Our target is a bacterial VOC family protein, with this sequence: MRFEHIALNVAEPQAMAAWYVQHLGLRVRMAMDQPPYGHFLVDDGGIMMLELYYNPNAPCPDPGARHHSELHLALHSSDAVADTQRLCAAGASHVEWVHPDDGSCISMLRDPWGLAWQLCQRAQPWENSPAQ

The binder is a 93-residue minibinder, and it starts out like this: GLTPAEDARYRLRMRVYRRRIRDNLAAARASSDPEEQELALSFAQIFARAFLRSIQRYVAASGSGEAARLARRVQRVLRRINRRLRRVRRLLQ

This is the structural model for those sequences.
């Protein structure tokens, strides 16, 4: 079994997807321009997808109203400090730095919609790093 | 009727959308390539639509007359984006 995708019901799937394309380097694999505006985003690895959609008939919680430890997504970063500065200039908010004993640098951020993201600069990268 | 935190999140999103519209419109003006123009204008359209929805929700929640005037200005910008996008797409046919 392998992860195929994670799906989130979000208020603005088109704008969120566009922001992730422009600032996180994700790519749109498939997108609908009509309700529920399903967007499948892929990273450089092309294996696991993030699905964003808007279903008004289901709960669509505000991620910013929840503690960042309830749910976060994580991306590899080659320079977590520089990426944090760049993303905050683009409207993200920095939550905290995490410094594991192995020398890794991890940044917890919230995007403009309040969804929690980690940028992981691993001292010893996982062997599943993005292909590009 | 917004809490201070809710109000701050709305204002942040509106600032992000405004900045993304400006930057994508500037990118479209700076490019001579119709494919690059189309991409930039399509991003500007996406953010302008999201901006309009966000302002309209903020007006409903806060009653702000200033935000209502901003909504009308964004509608005019969106119409201009739509015209430019249609023109560029015809060039690509």
């Amino acid at each position: 079994m392998r992860f195929e995708h994670i799906a989130l019901n979000v208020a603005e799937p088109q704008a969120m997807a566009a922001w992730y394309v422009q600032h996180l380097g994700l790519r749109v694999r498939m997108a609908m321009d009509q309700p529920p505006y399903g967007h499948f985003l892929v990273d450089d690895g092309g294996i696991m997808m993030l699905e964003l959609y808007y279903n008004p008939n289901a709960p669509c919680p505000d991620p910013g109203a929840r503690h960042h430890s309830e749910l976060h997504l994580a991306l590899h970063s080659s320079d977590a400090v520089a990426d944090t500065q760049r993303l905050c200039a683009a409207g993200a908010s920095h939550v905290e730095w995490v410094h594991p004993d192995d020398g890794s640098c991890i940044s917890m951020l919230r995007d403009p919609w309040g969804l929690a993201w980690q940028l992981c600069q691993r001292a010893q990268p996982w062997e599943n790093s993005p292909a590009q | 009727g917004l809490t201070p935190a809710e109000d701050a999140r709305y204002r942040l999103r509106m600032r992000v959308y405004r900045r993304r519209i400006r930057d994508n419109l500037a990118a479209a003006r700076a490019s001579s390539d119709p494919e690059e123009q189309e991409l930039a204008l399509s991003f500007a359209q996406i953010f302008a639509r999201a901006f309009l929805r966000s302002i309209q929700r903020y007006v409903a929640a806060s009653g702000s007359g200033e935000a209502a005037r901003l909504a009308r200005r964004v509608q005019r910008v969106l119409r201009r984006i739509n015209r430019r996008l249609r023109r560029v797409r015809r060039l690509l046919q």

The site combines a target helix, running through Q14, A15, A18, W19 and Q22, with loops that carry E12, D62, P112 and W113. From helix 1 of the binder, R9 pairs with target D62, while R13, V16 and Y17 gather around target P112 and W113, and N24 hydrogen bonds to target Q22. From helix 2, F43, I46 and F47 lie against the target helix, and R53 and R57 form salt bridges with target E12.

All the structures here are models, and every effect on binding is an estimate that no experiment has tested. We compare each design with the parent sequence, meaning the best one so far.

We begin with V16Y in helix 1, and predicted binding is greatly reduced. The valine rests against target P112, whereas the tyrosine design cannot be placed on the target with confidence. A large aromatic ring probably needs more room than this spot offers.

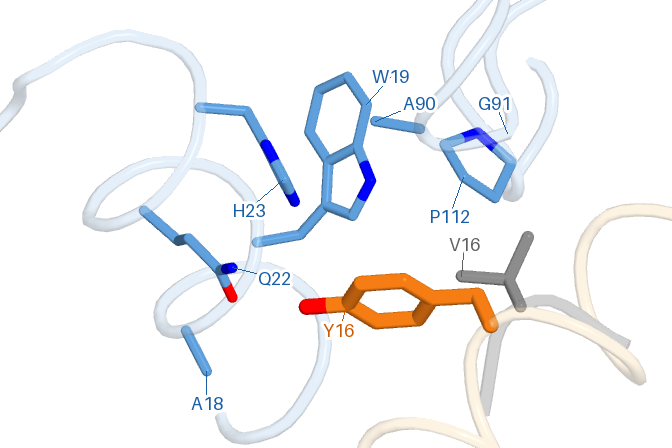
V16Y near target W19, G91 and P112, with the old side chain in gray, the new one in orange and target residues in blue. Throughout, dashed lines are the polar contacts of just the one model drawn; a bond that most other predictions lack is treated as absent in the text.

With F47Y in helix 2, predicted binding is greatly improved. The phenylalanine lies against target A15, A18 and W19. Tyrosine gives up A15 but keeps the others, and it hydrogen bonds to target Q22 and the backbone of W19. Binder V16 also gains contact with target G91. The hydroxyl seems to anchor the ring to polar groups at the edge of a nonpolar patch. F47Y joins the parent sequence.

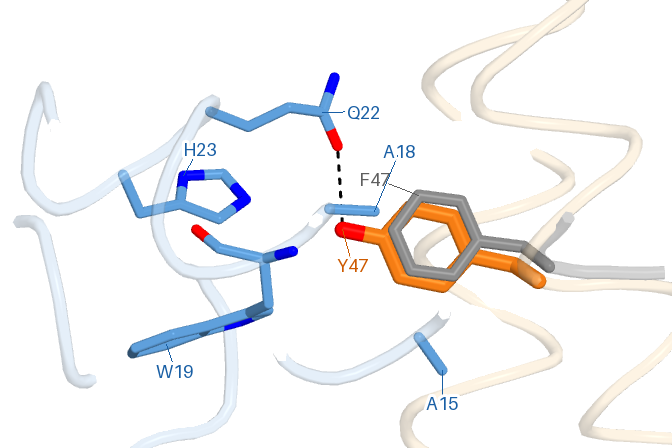
F47Y beside target A15, A18, W19 and Q22.

The next design combines A50I and R53K, and predicted binding is sharply reduced. In the parent sequence, A50 just grazes target E12 and A15, and R53 pairs with that glutamate. The new design has no reliable placement. Isoleucine may crowd the surface, or lysine may be a poorer partner for E12, but we cannot separate the two.

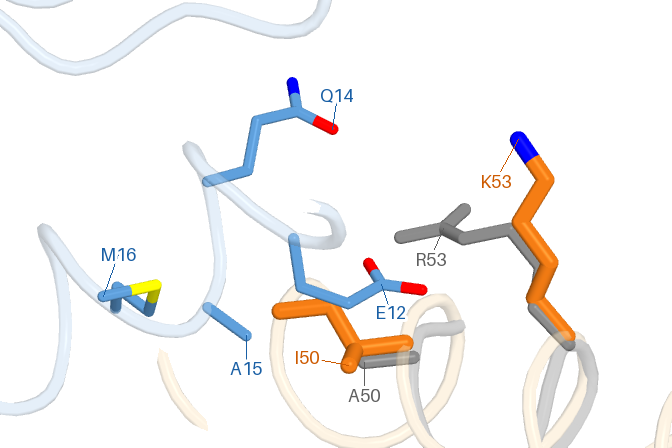
A50I and R53K laid onto the earlier design's pose, near target E12, Q14 and A15.

Back on helix 1, R20L greatly improves predicted binding. The arginine leans on target A90, while the leucine settles against target W19. A compact hydrophobic side chain plausibly suits the tryptophan ring better than a long, charged one. Elsewhere, binder R9 picks up target A65, and binder F43 lets go of target V21. We carry R20L forward alongside F47Y.

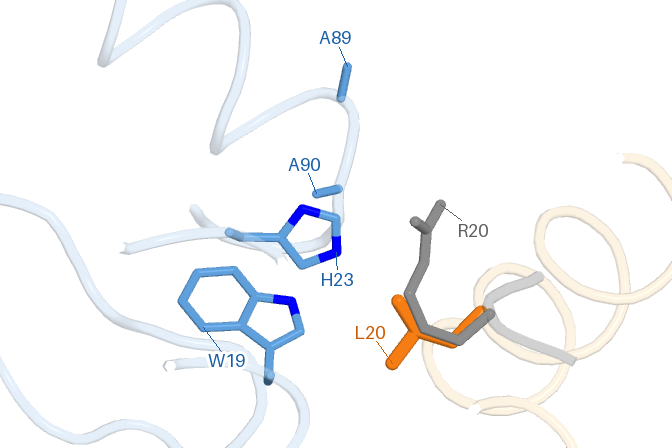
R20L among target W19, H23, A89 and A90.

When V16T and F43E are made together, predicted binding is reduced. Threonine keeps the valine's contact with target P112 but loses G91, and glutamate only skims target A18 and Q22, which the phenylalanine covered. Hydrogen bonds from binder R13 to the target P112 backbone and from binder N24 to target Q22 also disappear. Both substitutions bring polarity where nonpolar side chains were packing, so either could be responsible.

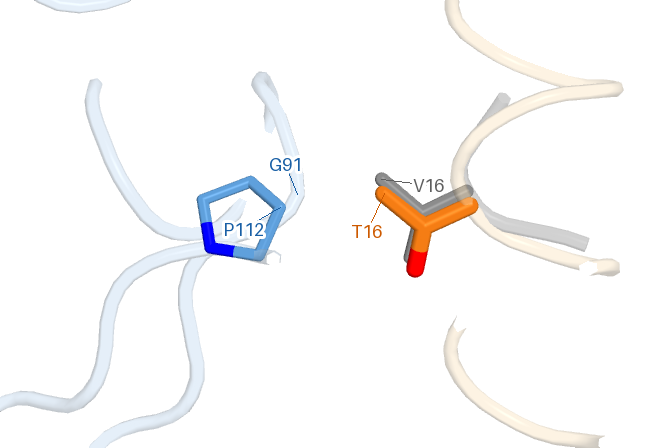
V16T next to target G91 and P112.

Now take R9K with R53Y, which reduces predicted binding. R9 pairs with target D62 and lies along G64 and A65, but lysine scarcely reaches D62. Tyrosine at 53 gives up the salt bridge to target E12 and finds no lasting partner. Binder R13 switches from target D62 to E12, and binder Y17 also engages E12. That rearrangement apparently fails to make up for the losses, though we cannot say which substitution costs more.

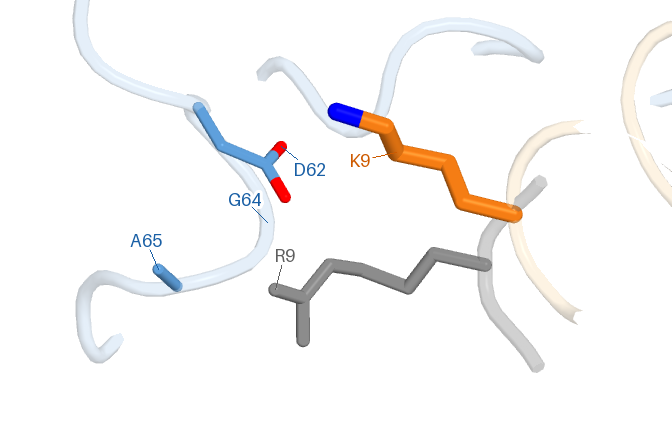
R9K with target D62, G64 and A65.

For L12K with M14S, predicted binding is improved. Neither original residue holds a consistent contact with the target. The new lysine hydrogen bonds to S93 on a target strand, while the serine stays out of contact. The added bond is a tempting explanation, but neither substitution is tested alone. Both enter the parent sequence.

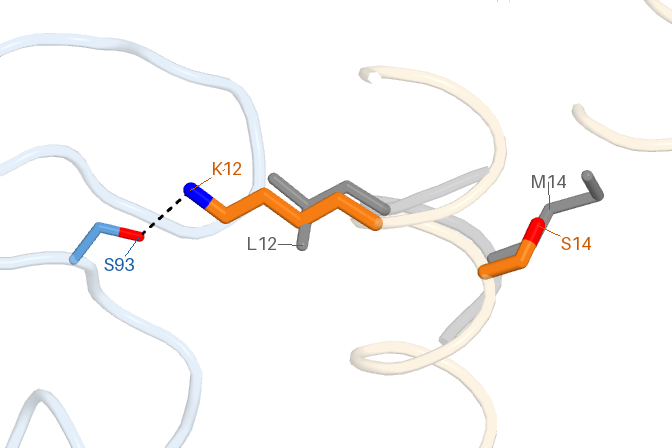
L12K and M14S, shown with target S93.

Y47I comes next, and it reduces predicted binding. The tyrosine's contacts with target A18 and W19 go, along with its hydrogen bonds to Q22 and the W19 backbone. Isoleucine touches target W113 instead, and binder F43 now meets W19. Hydrophobic character alone appears insufficient at position 47.

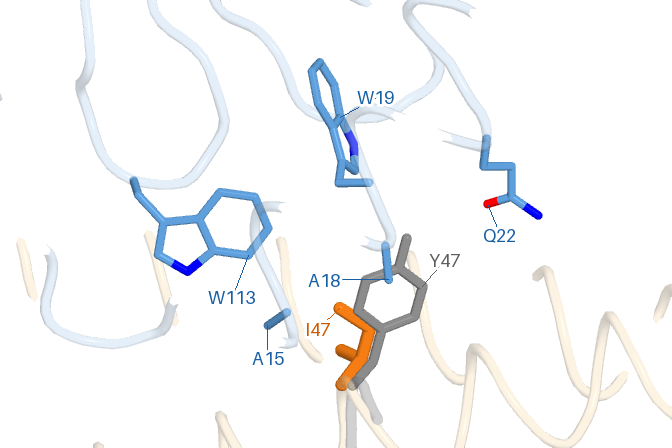
Y47I amid target A18, W19, Q22 and W113.

Pair Y47R with A50G, and predicted binding is greatly reduced. In the parent sequence, Y47 grips the target helix and A50 sits against target E12, but here the model finds no convincing bound arrangement. Arginine would put a charge on a largely nonpolar patch, and glycine may loosen binder helix 2. Either or both could matter.

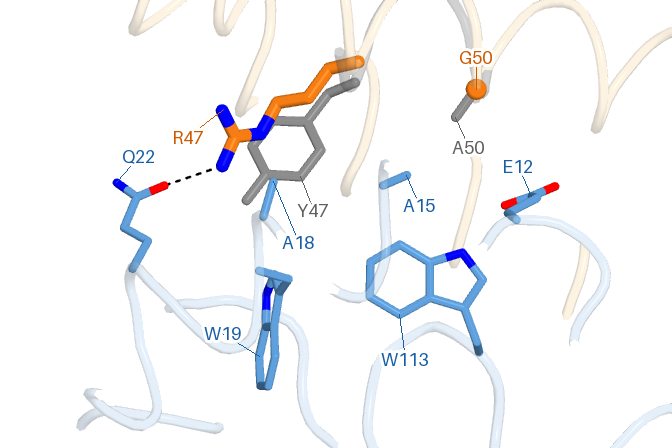
Y47R and A50G near target E12, A18, W19 and Q22.

With R13W, predicted binding is reduced. The arginine forms a salt bridge with target D62, hydrogen bonds to the backbones of P112 and W113, and rests on W113. Tryptophan still rests there and adds target A11, but those polar links vanish, as does the bond from binder K12 to target S93. Extra aromatic surface seems a poor trade for them.

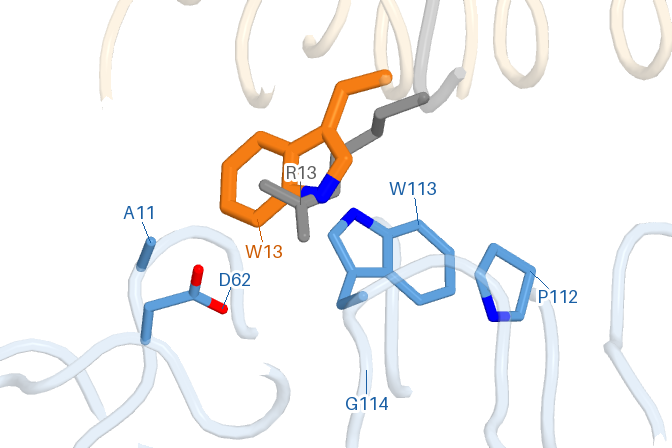
R13W with target A11, D62, P112 and W113.

One helical turn along, Y17W reduces predicted binding. The tyrosine both touches target W113 and hydrogen bonds to it. Tryptophan contacts target A15 and W113 without that bond. On helix 2, I46 loses target Q14 and Y47 loses its bond to the target W19 backbone, suggesting that the larger ring also disturbs its neighbors.

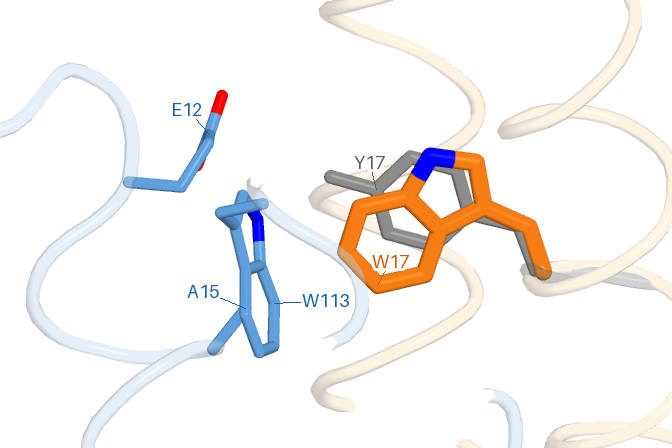
Y17W beside target E12, A15 and W113.

L39I leaves predicted binding essentially unchanged. Neither leucine nor isoleucine maintains contact with the target from this part of helix 2, so a conservative swap probably has little to alter. The parent sequence keeps L39.

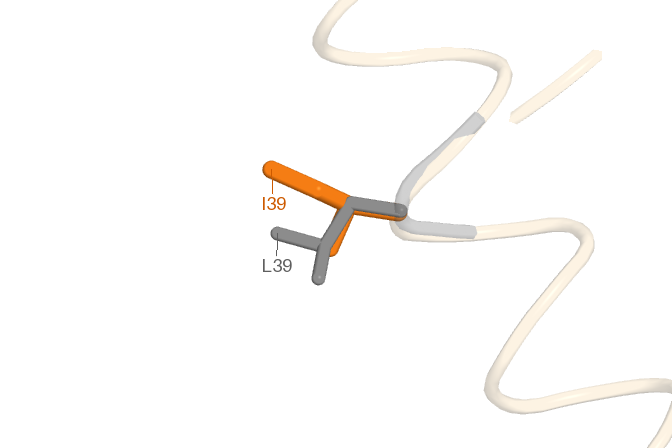
L39I, with no target residue close enough to be drawn.

In the design combining Y17F and A50Y, predicted binding is strongly reduced. Phenylalanine stays against target W113 but lacks the hydroxyl to bond with it. The tyrosine at 50 keeps alanine's contact with target E12, adds A15 and makes its own hydrogen bond to W113. Meanwhile, binder R13 loses its salt bridge to target D62, and binder R9 leaves target G64 and A65. Bulk at 50 may shift the binder, although the missing hydroxyl at 17 could also contribute.

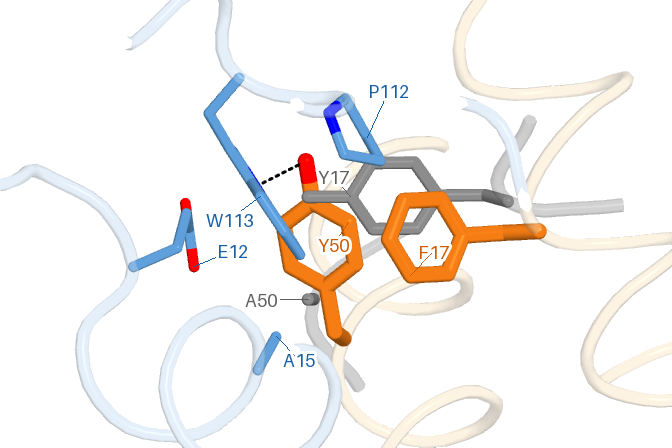
A50Y and Y17F near target E12, A15, P112 and W113.

We return to position 13 with R13V, and predicted binding is reduced. Valine only brushes target P112, replacing none of the arginine's links to D62, P112 and W113. Binder R9 also slips away from target G64 and A65. Since both a large and a small hydrophobic residue fall short here, arginine's charge and hydrogen bonding are the likely assets.

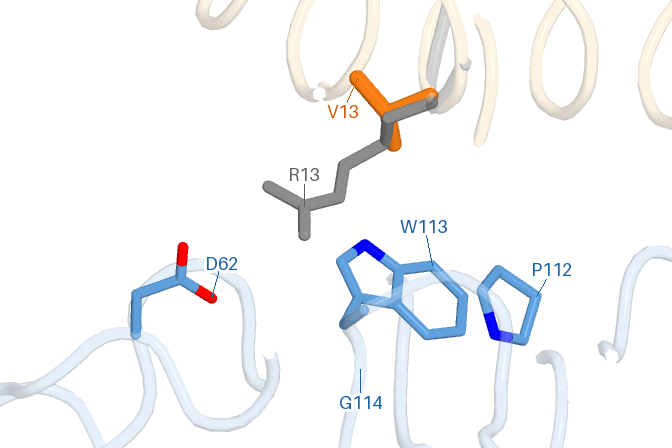
R13V facing target D62, P112 and W113.

Next is Y47W, for which predicted binding is greatly reduced. Tryptophan covers target A15, A18 and W19, and it hydrogen bonds to the A15 backbone in place of tyrosine's bonds to Q22 and the W19 backbone. Tyrosine's particular geometry may be what matters, but these contacts do not fully explain so large a drop.

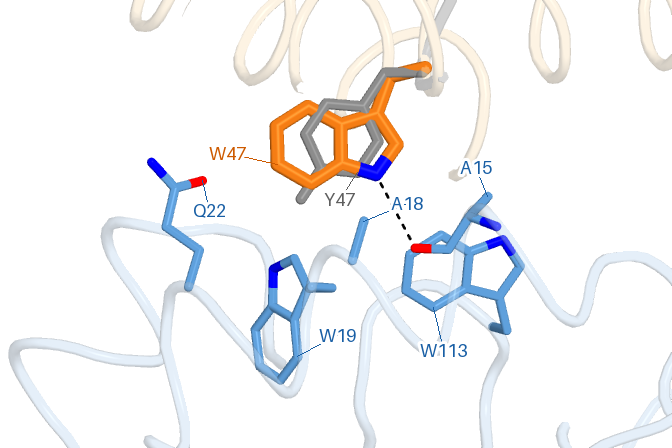
Y47W against target A15, A18, W19 and Q22.

After R57K, predicted binding is about the same. The arginine's salt bridge with target E12 is lost, and lysine makes only glancing contact with target A11. Perhaps that bridge is dispensable because binder R53 already pairs with E12. We keep R57.

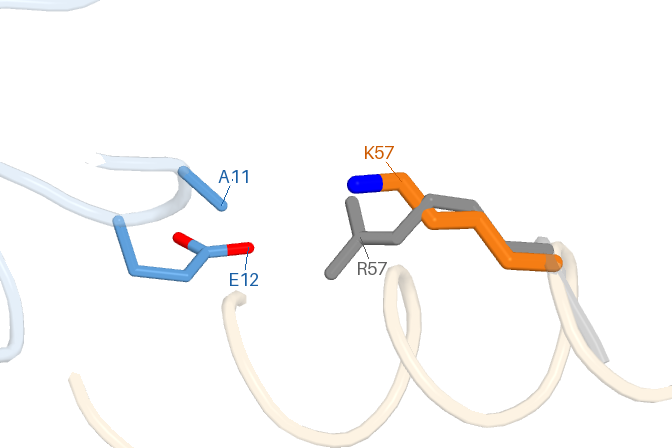
R57K near target A11 and E12.

R19V makes no appreciable difference to predicted binding. The binder's arginine hydrogen bonds to the backbones of target C88 and A89, while valine hardly reaches A89. Such bonds may earn little when water can satisfy the same groups. The substitution is not carried forward.

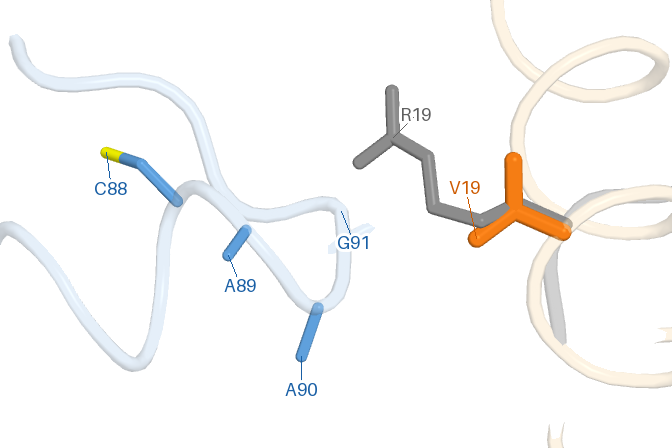
R19V alongside target C88, A89 and A90.

Put L20Y together with R53N, and predicted binding is greatly reduced. Tyrosine keeps leucine's contact with target W19, extends to A90 and P112, and hydrogen bonds to W19 and the A90 backbone. However, the short, neutral asparagine cannot replace the salt bridge to target E12. Binder R9 also loses target G64 and A65, and binder V16 loses target G91. Crowding at 20, the missing charge at 53, or both may outweigh the new contacts.

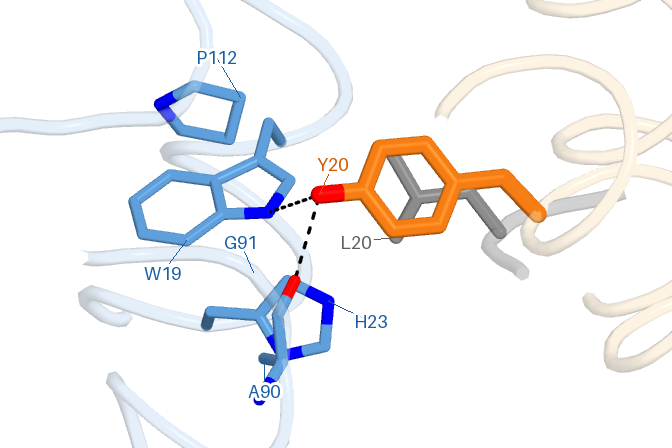
L20Y among target W19, A90 and P112.

With S62T in binder helix 2, predicted binding is effectively unchanged. Neither serine nor threonine has a stable partner on the target, which fits a position outside the interface. The parent sequence stays as it is.

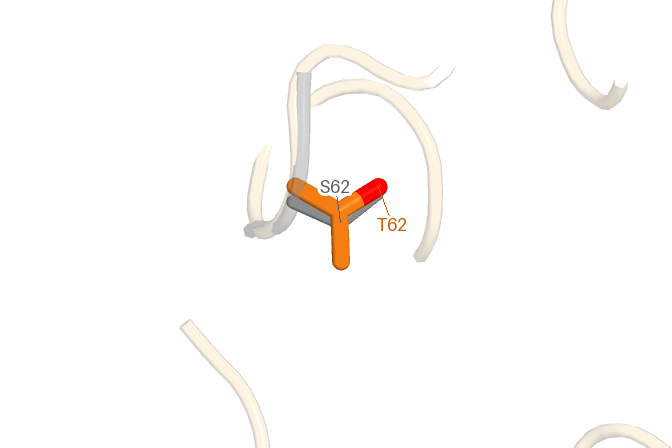
S62T, with no target residue near enough to appear.

The best design overall carries L12K, M14S, R20L and F47Y. Its interface is modeled with confidence, and its predicted binding is greatly improved over the start.

Here is its sequence: GLTPAEDARYRKRSRVYRRLIRDNLAAARASSDPEEQELALSFAQIYARAFLRSIQRYVAASGSGEAARLARRVQRVLRRINRRLRRVRRLLQ

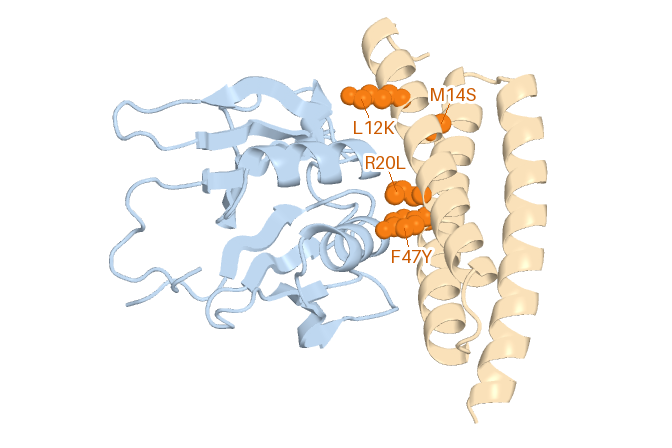
The whole final complex, with the target in pale blue, the binder in pale orange and the side chains that differ from the start as orange spheres.

So what does this target want from a binder? Around target W19, the predictions favor a leucine at binder position 20 and a tyrosine at 47, whose ring packs while its hydroxyl hydrogen bonds. At the target's P112 and W113 loop, they favor a tyrosine at 17 and an arginine at 13, which also reaches target D62. The evidence from paired substitutions is less direct, but it supports a phenylalanine at 43, arginines at 9 and 53 facing target D62 and E12, and a lysine at 12 near target S93, accompanied by serine at 14.

The predictions also favor compact side chains where space looks tight: valine at binder position 16 and, judging only from paired substitutions, alanine at 50. Positions 19, 39, 57 and 62 tolerate the substitutions tried. The things to avoid appear to be extra bulk at 16 or 50, tryptophan in place of the tyrosines at 17 and 47, charge at 43 or 47, and hydrophobic replacements for the arginine at 13.